Target, a DUF393 domain-containing protein from Rhodospirillales: MPEQADRLTVFFDGQCPLCKREISFYQRCRGGDQIAWVDVADWHAHRQVAGLTKQAALARFHVRTTDGKLYNGGQAFAQLWMALPAFRPLGLLGKISAIAWLLDKAYDRFLVLRPVIQRFFR

Starting design, a 67-residue minibinder: DPDPDEHFGPPMLLVMIELAANFKVSKKTKKKMLKELKKVIKEAEKNGYKIAAAILKKMYSKLKAAN

Backbone model:
């Protein structure tokens, strides 16, 4: 696993079809080559990285910034967007507390609906 | 450079925008959010961030239409 302290680290579930398509889109964006993309589906069951367990990383989207801080959910997306020039305006939007709250609530609802939604993406 | 899915945008984000419209916020909060969205949309357009601008405009439309 990459232990790059100087790169934003994105922990994603490569066996989640919708998640995989989302991450693949960002990987191809300018800036994506500067991000450490970590597929947690490949982790052994007891593996963890800096306290992030496989179970936690599969349950919610996580991003670790270069200062070592771990974000999850909507805040993790905001951090990812800040690192991609084409998406930076969305990242900046995430600094506004009401919008950050809404993004996180939308993500929570997405997680409840994910098993149904994923049937439409194989 | 992106695969054929680029034309549909990032699918999780687009679903999240649709779901966000279902959460109720006060009229005051909604007005404030729309104001901030408008500022960010203008900035995205000014800087040529076409994908971000399109996504932000979708957010704006959905939030404005929500009761």
């Amino acid at each position: 696993m990459p232990e790059q302290a100087d790169r934003l680290t994105v922990f994603f579930d490569g066996q989640c079809p919708l998640c995989k398509r989302e991450i693949s889109f960002y990987q191809r964006c300018r800036g994506g080559d500067q991000i450490a993309w970590v597929d947690v589906a490949d982790w052994h069951a007891h593996r963890q990285v800096a306290g992030l367990t496989k179970q936690a990383a599969l349950a919610r989207f996580h991003v670790r910034t270069t200062d070592g801080k771990l974000y999850n959910g909507g805040q993790a997306f905001a951090q990812l967007w800040m690192a991609l020039p084409a998406f930076r305006p969305l990242g900046l939007l995430g600094k506004i507390s009401a919008i950050a709250w809404l993004l996180d609530k939308a993500y929570d609802r997405f997680l409840v609906l994910r098993p149904v939604i994923q049937r439409f993406f194989r | 450079d992106p695969d054929p899915d680029e034309h549909f945008g990032p699918p999780m984000l687009l679903v999240m925008i649709e779901l966000a419209a279902n959460f109720k916020v006060s009229k005051k909060t909604k007005k404030k959010m729309l104001k901030e969205l408008k500022k960010v949309i203008k900035e995205a357009e000014k800087n040529g961030y076409k994908i971000a601008a399109a996504i932000l405009k979708k957010m704006y439309s959905k939030l404005k239409a929500a009761n």

The site is largely helical and hydrophobic. The binder's first helix lies against target Leu18, Phe77, Trp81, Leu102, Tyr107 and Phe110, and its backbone hydrogen-bonds to target Glu22. The second and third helices, with the loop between them, cover a neighboring stretch of the target that includes Ala86, Phe87, Pro89, Leu90, Leu93 and Ile99.

All structures and effects here are computed predictions, so real binding may differ. Each design alters the working design, which is the best so far and initially the starting sequence.

## Design 1: Leu13Tyr

Leu13Tyr is expected to reduce affinity sharply. Binder Leu13, near the start of the first helix, rests against target Trp81 and Leu90 while its backbone hydrogen-bonds to target Glu22. With tyrosine, the binder cannot be placed reliably. A larger, rigid ring with a polar hydroxyl probably fits this hydrophobic spot poorly, and leucine stays.

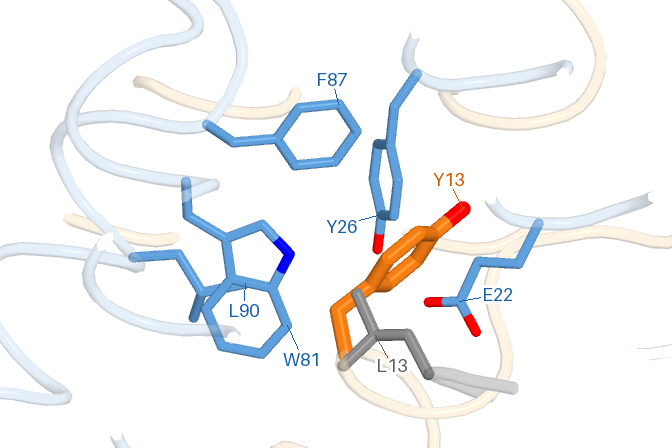
Leu13Tyr, with the old side chain in gray, the new one in orange, and target Glu22, Tyr26, Trp81, Phe87 and Leu90 in blue. Dashes in these pictures mark polar contacts in a single prediction; only those that persist from model to model count as bonds in the text.

## Design 2: Asp5Tyr

Asp5Tyr leaves expected affinity about the same. In the binder's opening loop, Asp5 only grazes target Arg21, and tyrosine finds no lasting partner. Binder Leu13 also loses contact with target Leu90, at no evident cost. An aromatic ring seems to offer little without a surface to rest on, and the change is not kept.

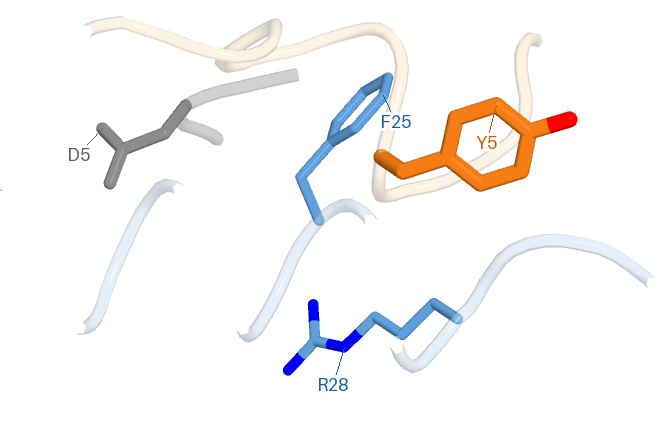
Asp5Tyr near target Phe25 and Arg28, with the old binder overlaid on the new pose.

## Design 3: Ala52Asn

With Ala52Asn, affinity is expected to fall. Binder Ala52, in the third helix, lightly brushes target Ala86 and Leu90, whereas the asparagine version has no well-defined position on the target. The bigger, polar amide may be hard to accommodate beside nonpolar side chains. Alanine is retained.

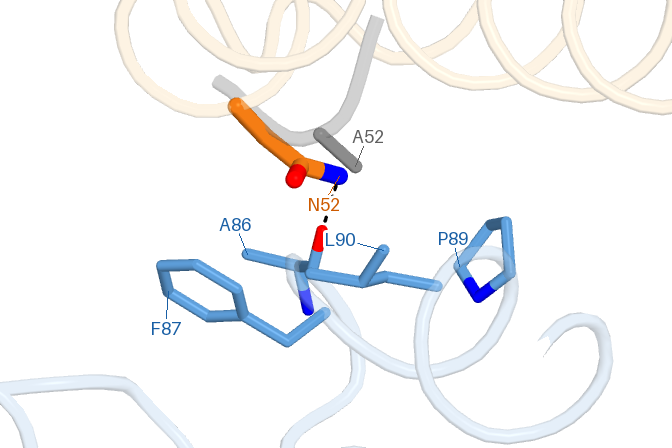
Ala52Asn beside target Ala86, Phe87, Pro89 and Leu90.

## Design 4: Met12Asn

Met12Asn brings a large drop in predicted affinity. From the binder's first helix, Met12 reaches target Leu18, Cys19, Glu22, Phe77 and Phe110, and its backbone hydrogen-bonds to Glu22. The modelled complex becomes uncertain with asparagine, which is probably too short and polar to replace a long, flexible, nonpolar chain. The change is dropped.

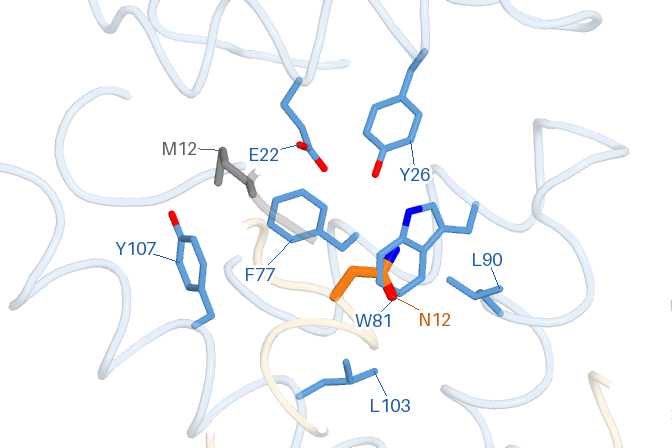
Met12Asn overlaid on the earlier pose, among target residues including Glu22, Phe77, Trp81 and Tyr107.

## Design 5: Leu19Phe

Leu19Phe is expected to reduce affinity greatly. Binder Leu19, farther along the first helix, nestles against target Arg109, Phe110 and Leu113. Phenylalanine is also hydrophobic, yet it yields no dependable binding arrangement, suggesting that size and shape matter here too. The working design keeps leucine.

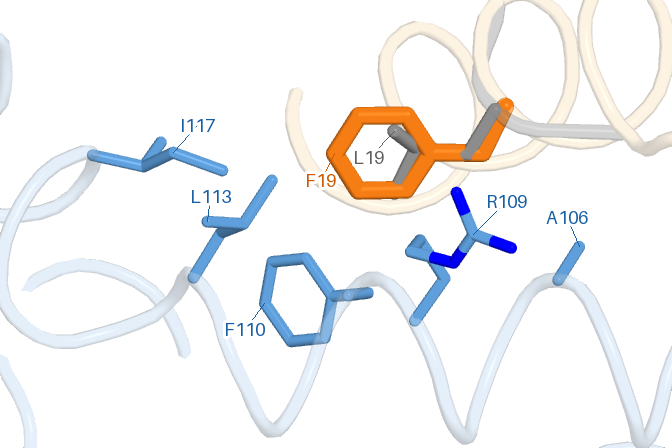
Leu19Phe with target Ala106, Arg109, Phe110, Leu113 and Ile117.

## Design 6: Asn22Lys

Asn22Lys is expected to enhance affinity. At this position, the end of the binder's first helix, neither residue makes a steady contact with the target. Elsewhere, binder Pro11 loses target Phe121 and binder Val15 loses target Phe110, so the contacts do not explain the gain. Lysine generally suits a helix better than asparagine and might steady the binder itself. Lys22 enters the working design.

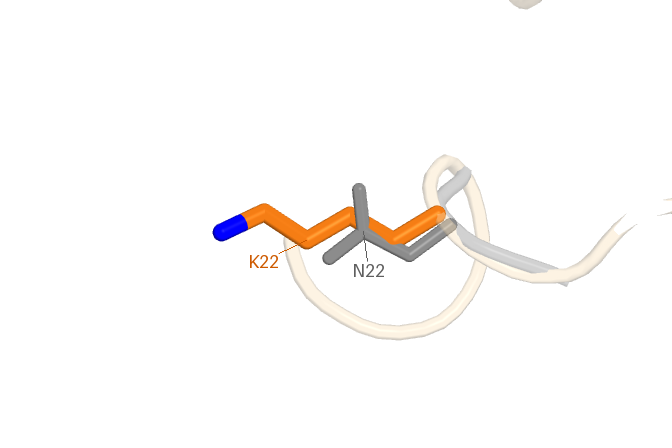
Asn22Lys, with no target residue near enough to be drawn.

## Design 7: Ile17Ala and Ile51Glu

Together, Ile17Ala and Ile51Glu lower predicted affinity steeply. Binder Ile17, in the first helix, has no regular target partner, and binder Ile51, in the third, only skims target Phe87. Even so, the new binder's placement is unreliable. Alanine might weaken the binder's internal packing, or glutamate might put a charge beside a nonpolar surface, but the two effects cannot be separated. Neither change is kept.

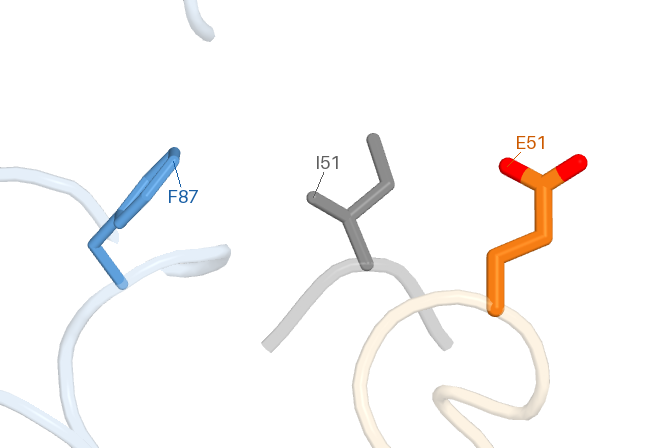
Ile51Glu overlaid on the earlier pose, next to target Phe87.

## Design 8: Ala44Met

For Ala44Met, the prediction is much weaker binding. Binder Ala44, in the second helix, sits against target Pro89, and no convincing complex emerges with methionine. Where a methyl group already reaches the target, a long side chain may simply lack room. Alanine stays.

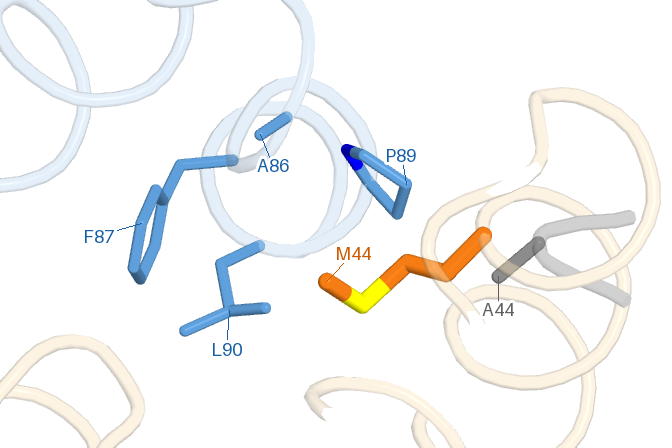
Ala44Met overlaid on the earlier pose, with target Ala86, Phe87, Pro89 and Leu90.

## Design 9: Leu13Val

Leu13Val is expected to reduce affinity. Valine preserves the backbone hydrogen bond to target Glu22 and the contact with target Trp81, but no longer reaches target Leu90. Binder Val15 regains target Phe110 without making up the difference. Taken with the tyrosine result, this suggests a space suited to leucine's intermediate size, and leucine remains.

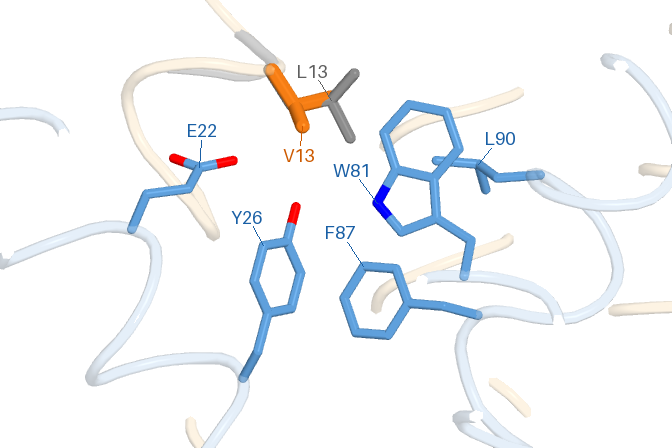
Leu13Val among target Glu22, Tyr26, Trp81, Phe87 and Leu90.

## Design 10: Met12Tyr and Ala44His

Pairing Met12Tyr with Ala44His is expected to reduce affinity severely. In the working design, Met12 fits among target residues including Phe77, Tyr107 and Phe110, while Ala44 meets target Pro89. With rings at both positions, the binder has no clear placement. Either ring could crowd its surroundings, so neither can be singled out, and both changes are discarded.

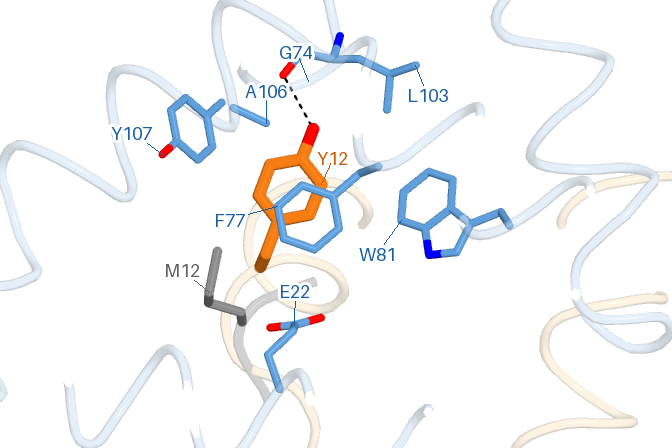
Met12Tyr with nearby target residues including Glu22, Phe77, Trp81 and Tyr107.

## Design 11: Pro10Val and Tyr49Phe

Pro10Val with Tyr49Phe causes a large loss of predicted affinity. Binder Pro10, just before the first helix, touches target Glu22, Phe25, Tyr26 and Phe87. Binder Tyr49, in the loop after the second helix, covers target Pro85, Ala86 and Pro89. The new complex is too uncertain to assign contacts. Losing proline's backbone constraint could be responsible, as could losing tyrosine's hydroxyl. The working design is unchanged.

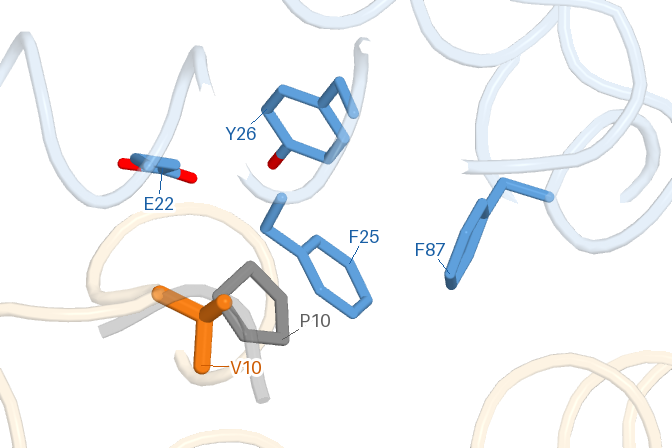
Pro10Val facing target Glu22, Phe25, Tyr26 and Phe87.

## Design 12: Met16Tyr

Met16Tyr is expected to cut affinity sharply. Binder Met16 extends from the middle of the first helix to target Phe77, Ala106 and Tyr107, and tyrosine leaves the binding geometry unresolved. Methionine can bend around aromatic neighbors in a way that a rigid ring probably cannot, and it is retained.

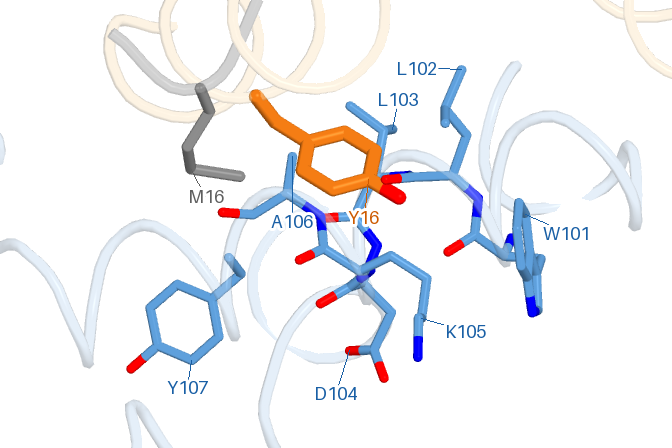
Met16Tyr overlaid on the earlier pose, alongside target residues Trp101 through Tyr107.

## Design 13: Asp1Glu and Ala20Asp

With Asp1Glu and Ala20Asp, expected affinity falls a long way. Asp1, at the binder's tip, has no lasting target contact, whereas Ala20 in its first helix lies against target Leu102. The pair gives no trustworthy complex. A charge pressed against leucine is the likelier cause, although the changes are not tested apart. Both are set aside.

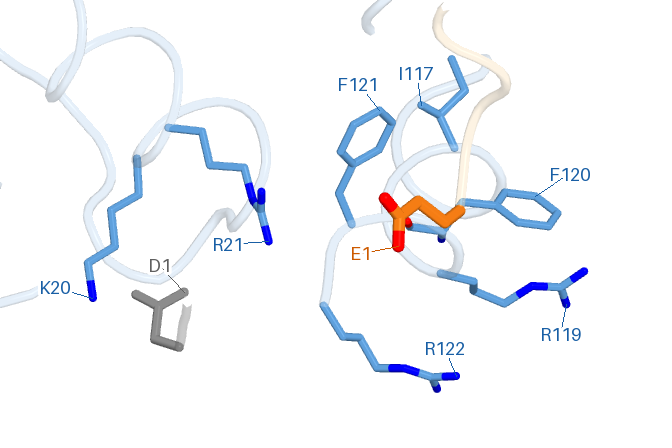
Asp1Glu overlaid on the earlier pose, with target residues including Lys20, Arg21, Phe121 and Arg122.

## Design 14: Pro4Tyr

Pro4Tyr is expected to make little difference to affinity. Neither proline nor tyrosine engages the target steadily from this part of the binder's opening loop. Like position 5, it seems tolerant because it contributes little to the interface. The working design keeps proline.

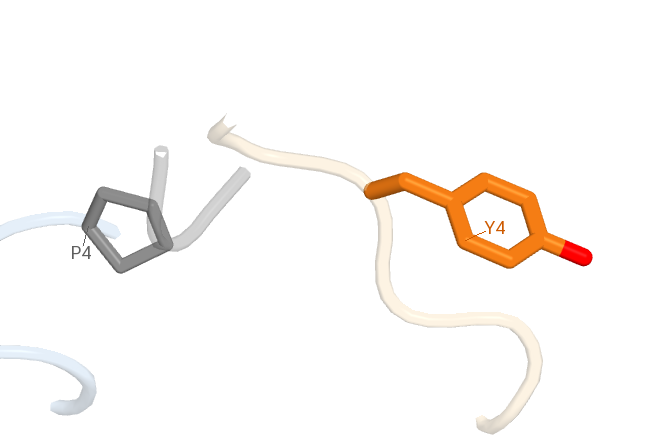
Pro4Tyr, with the old binder overlaid on the new pose and no target residue close enough to draw.

## Design 15: Leu19Ile and Met33Phe

Combining Leu19Ile and Met33Phe is expected to reduce affinity greatly. Binder Ile19 keeps leucine's partners, target Ala106, Arg109, Phe110 and Leu113. In the binder's second helix, Met33 touches target Ala98, Ile99 and Leu102, but phenylalanine holds only Ile99.

Contacts also rearrange elsewhere: binder Glu36 gains target Leu93, for example, while binder Pro10 and Ala44 lose target Phe87 and Pro89, respectively. The local losses point toward position 33, though isoleucine's different branching could also matter. Neither change is carried forward.

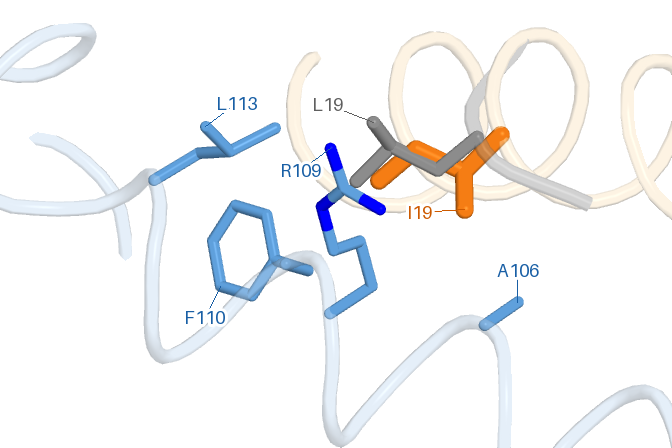
Leu19Ile against target Ala106, Arg109, Phe110 and Leu113.

## Design 16: Phe23Ile

With Phe23Ile, affinity is expected to rise. Binder Phe23, in the loop after the first helix, contacts target Leu102, Lys105 and Arg109. Isoleucine keeps these and adds target Trp101 and Ala106. Binder Val25 now reaches Trp101 too, although binder Met12 loses target Cys19. The smaller side chain may let the loop settle closer to the target helix. Ile23 joins Lys22 in the working design.

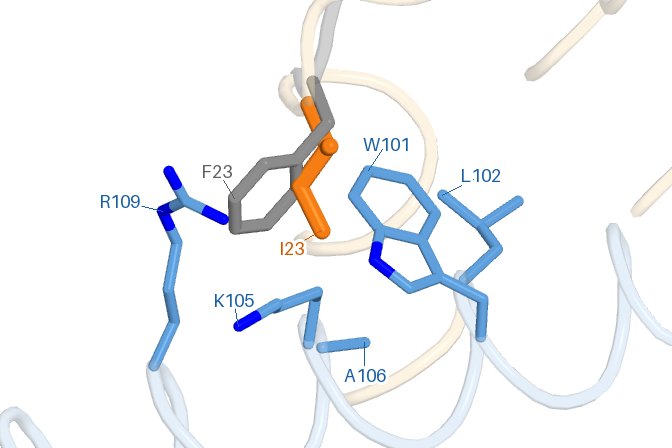
Phe23Ile with target Trp101, Leu102, Lys105, Ala106 and Arg109.

## Design 17: Leu13Ser and Ile23Met

Leu13Ser plus Ile23Met is expected to reduce affinity by a wide margin. Binder Ser13 keeps the backbone bond to target Glu22 and the contact with target Trp81, and adds hydrogen bonds to target Glu22 and Tyr26. Binder positions 23 and 25 both lose target Trp101, amid other shifts in packing.

New hydrogen bonds need not help, since polar groups give up bonds to water to form them. Reduced hydrophobic packing at either changed position could explain the result, and both changes are dropped.

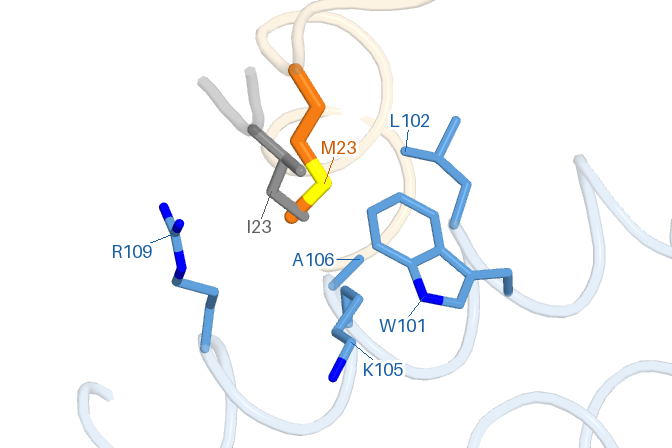
Ile23Met beside target Trp101, Leu102, Lys105, Ala106 and Arg109.

## Design 18: Leu37Ile and Tyr49Leu

Leu37Ile and Tyr49Leu together are expected to enhance affinity. In the binder's second helix, position 37 keeps target Leu93 but gives up Ile99. Binder position 49 keeps target Ala86 and Pro89 but gives up Pro85. In the third helix, binder Ile51 trades target Phe87 for Phe25, while binder Ala52 and Leu56 lose target Pro89 and Leu93, respectively.

These contacts do not readily explain the gain. The helices may sit more comfortably, but neither change can be credited alone. Both enter the working design.

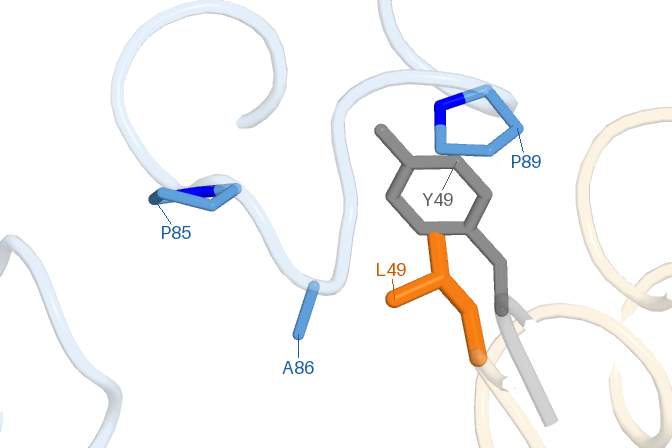
Tyr49Leu next to target Pro85, Ala86 and Pro89.

## Design 19: Met33Tyr

Met33Tyr leads to far lower predicted affinity. Binder Met33 lies against target Ala98, Ile99 and Leu102, whereas tyrosine makes no steady target contact and the binder shifts position. As with the design containing Met33Phe, a bulky ring seems a poor substitute for a flexible chain here. Methionine stays.

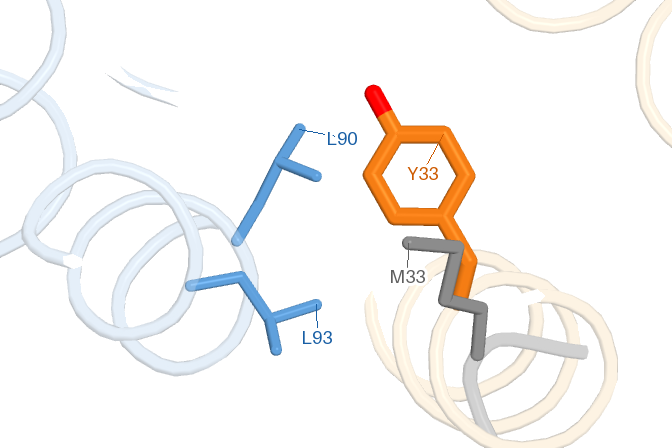
Met33Tyr near target Leu90 and Leu93, with the old binder overlaid on the new pose.

## What the target wants from a binder

The best design overall carries Asn22Lys, Phe23Ile, Leu37Ile and Tyr49Leu. Its interface is predicted with confidence, and its expected affinity is far above that of the starting design.

Final sequence: DPDPDEHFGPPMLLVMIELAAKIKVSKKTKKKMLKEIKKVIKEAEKNGLKIAAAILKKMYSKLKAAN

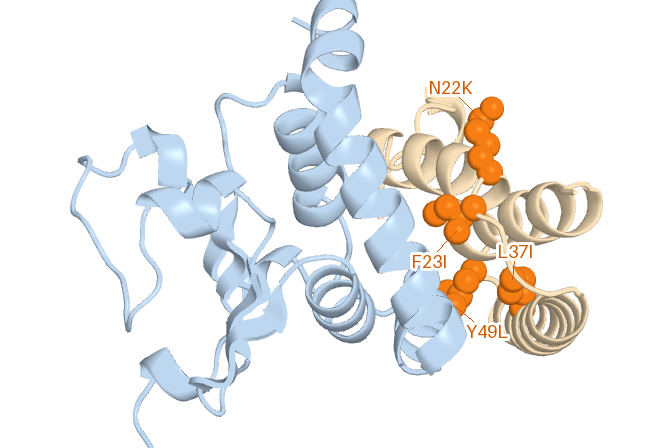
The whole final complex, with the target in pale blue, the binder in pale orange and the side chains that differ from the start as orange spheres.

The predictions favor a closely fitted hydrophobic face centered on the binder's first helix. Pro10 leads into it against target Phe25, Tyr26 and Phe87, and the backbone of binder residues 12 and 13 hydrogen-bonds to target Glu22. Flexible methionines at binder positions 12 and 16 suit target Phe77 and Tyr107. Leucine is favored at position 13, against target Trp81, and at 19, against target Phe110 and Leu113.

Around that center, the predictions favor nonpolar side chains without aromatic rings. Binder Ile23 and Met33 cover the target helix around Leu102, while binder Ile37 and Leu49, supported only as a pair, meet target Leu93 and Pro89, respectively. Small alanines suit binder positions 44 and 52, and probably 20. Lysine is favored at 22 despite having no steady target contact.

The changes to avoid, by these predictions, are aromatic rings in place of the binder's interface leucines and methionines, larger residues at its close-fitting alanines, and polar or charged groups on its hydrophobic face. Tyrosine at position 4 or 5 of the opening loop offers no expected gain.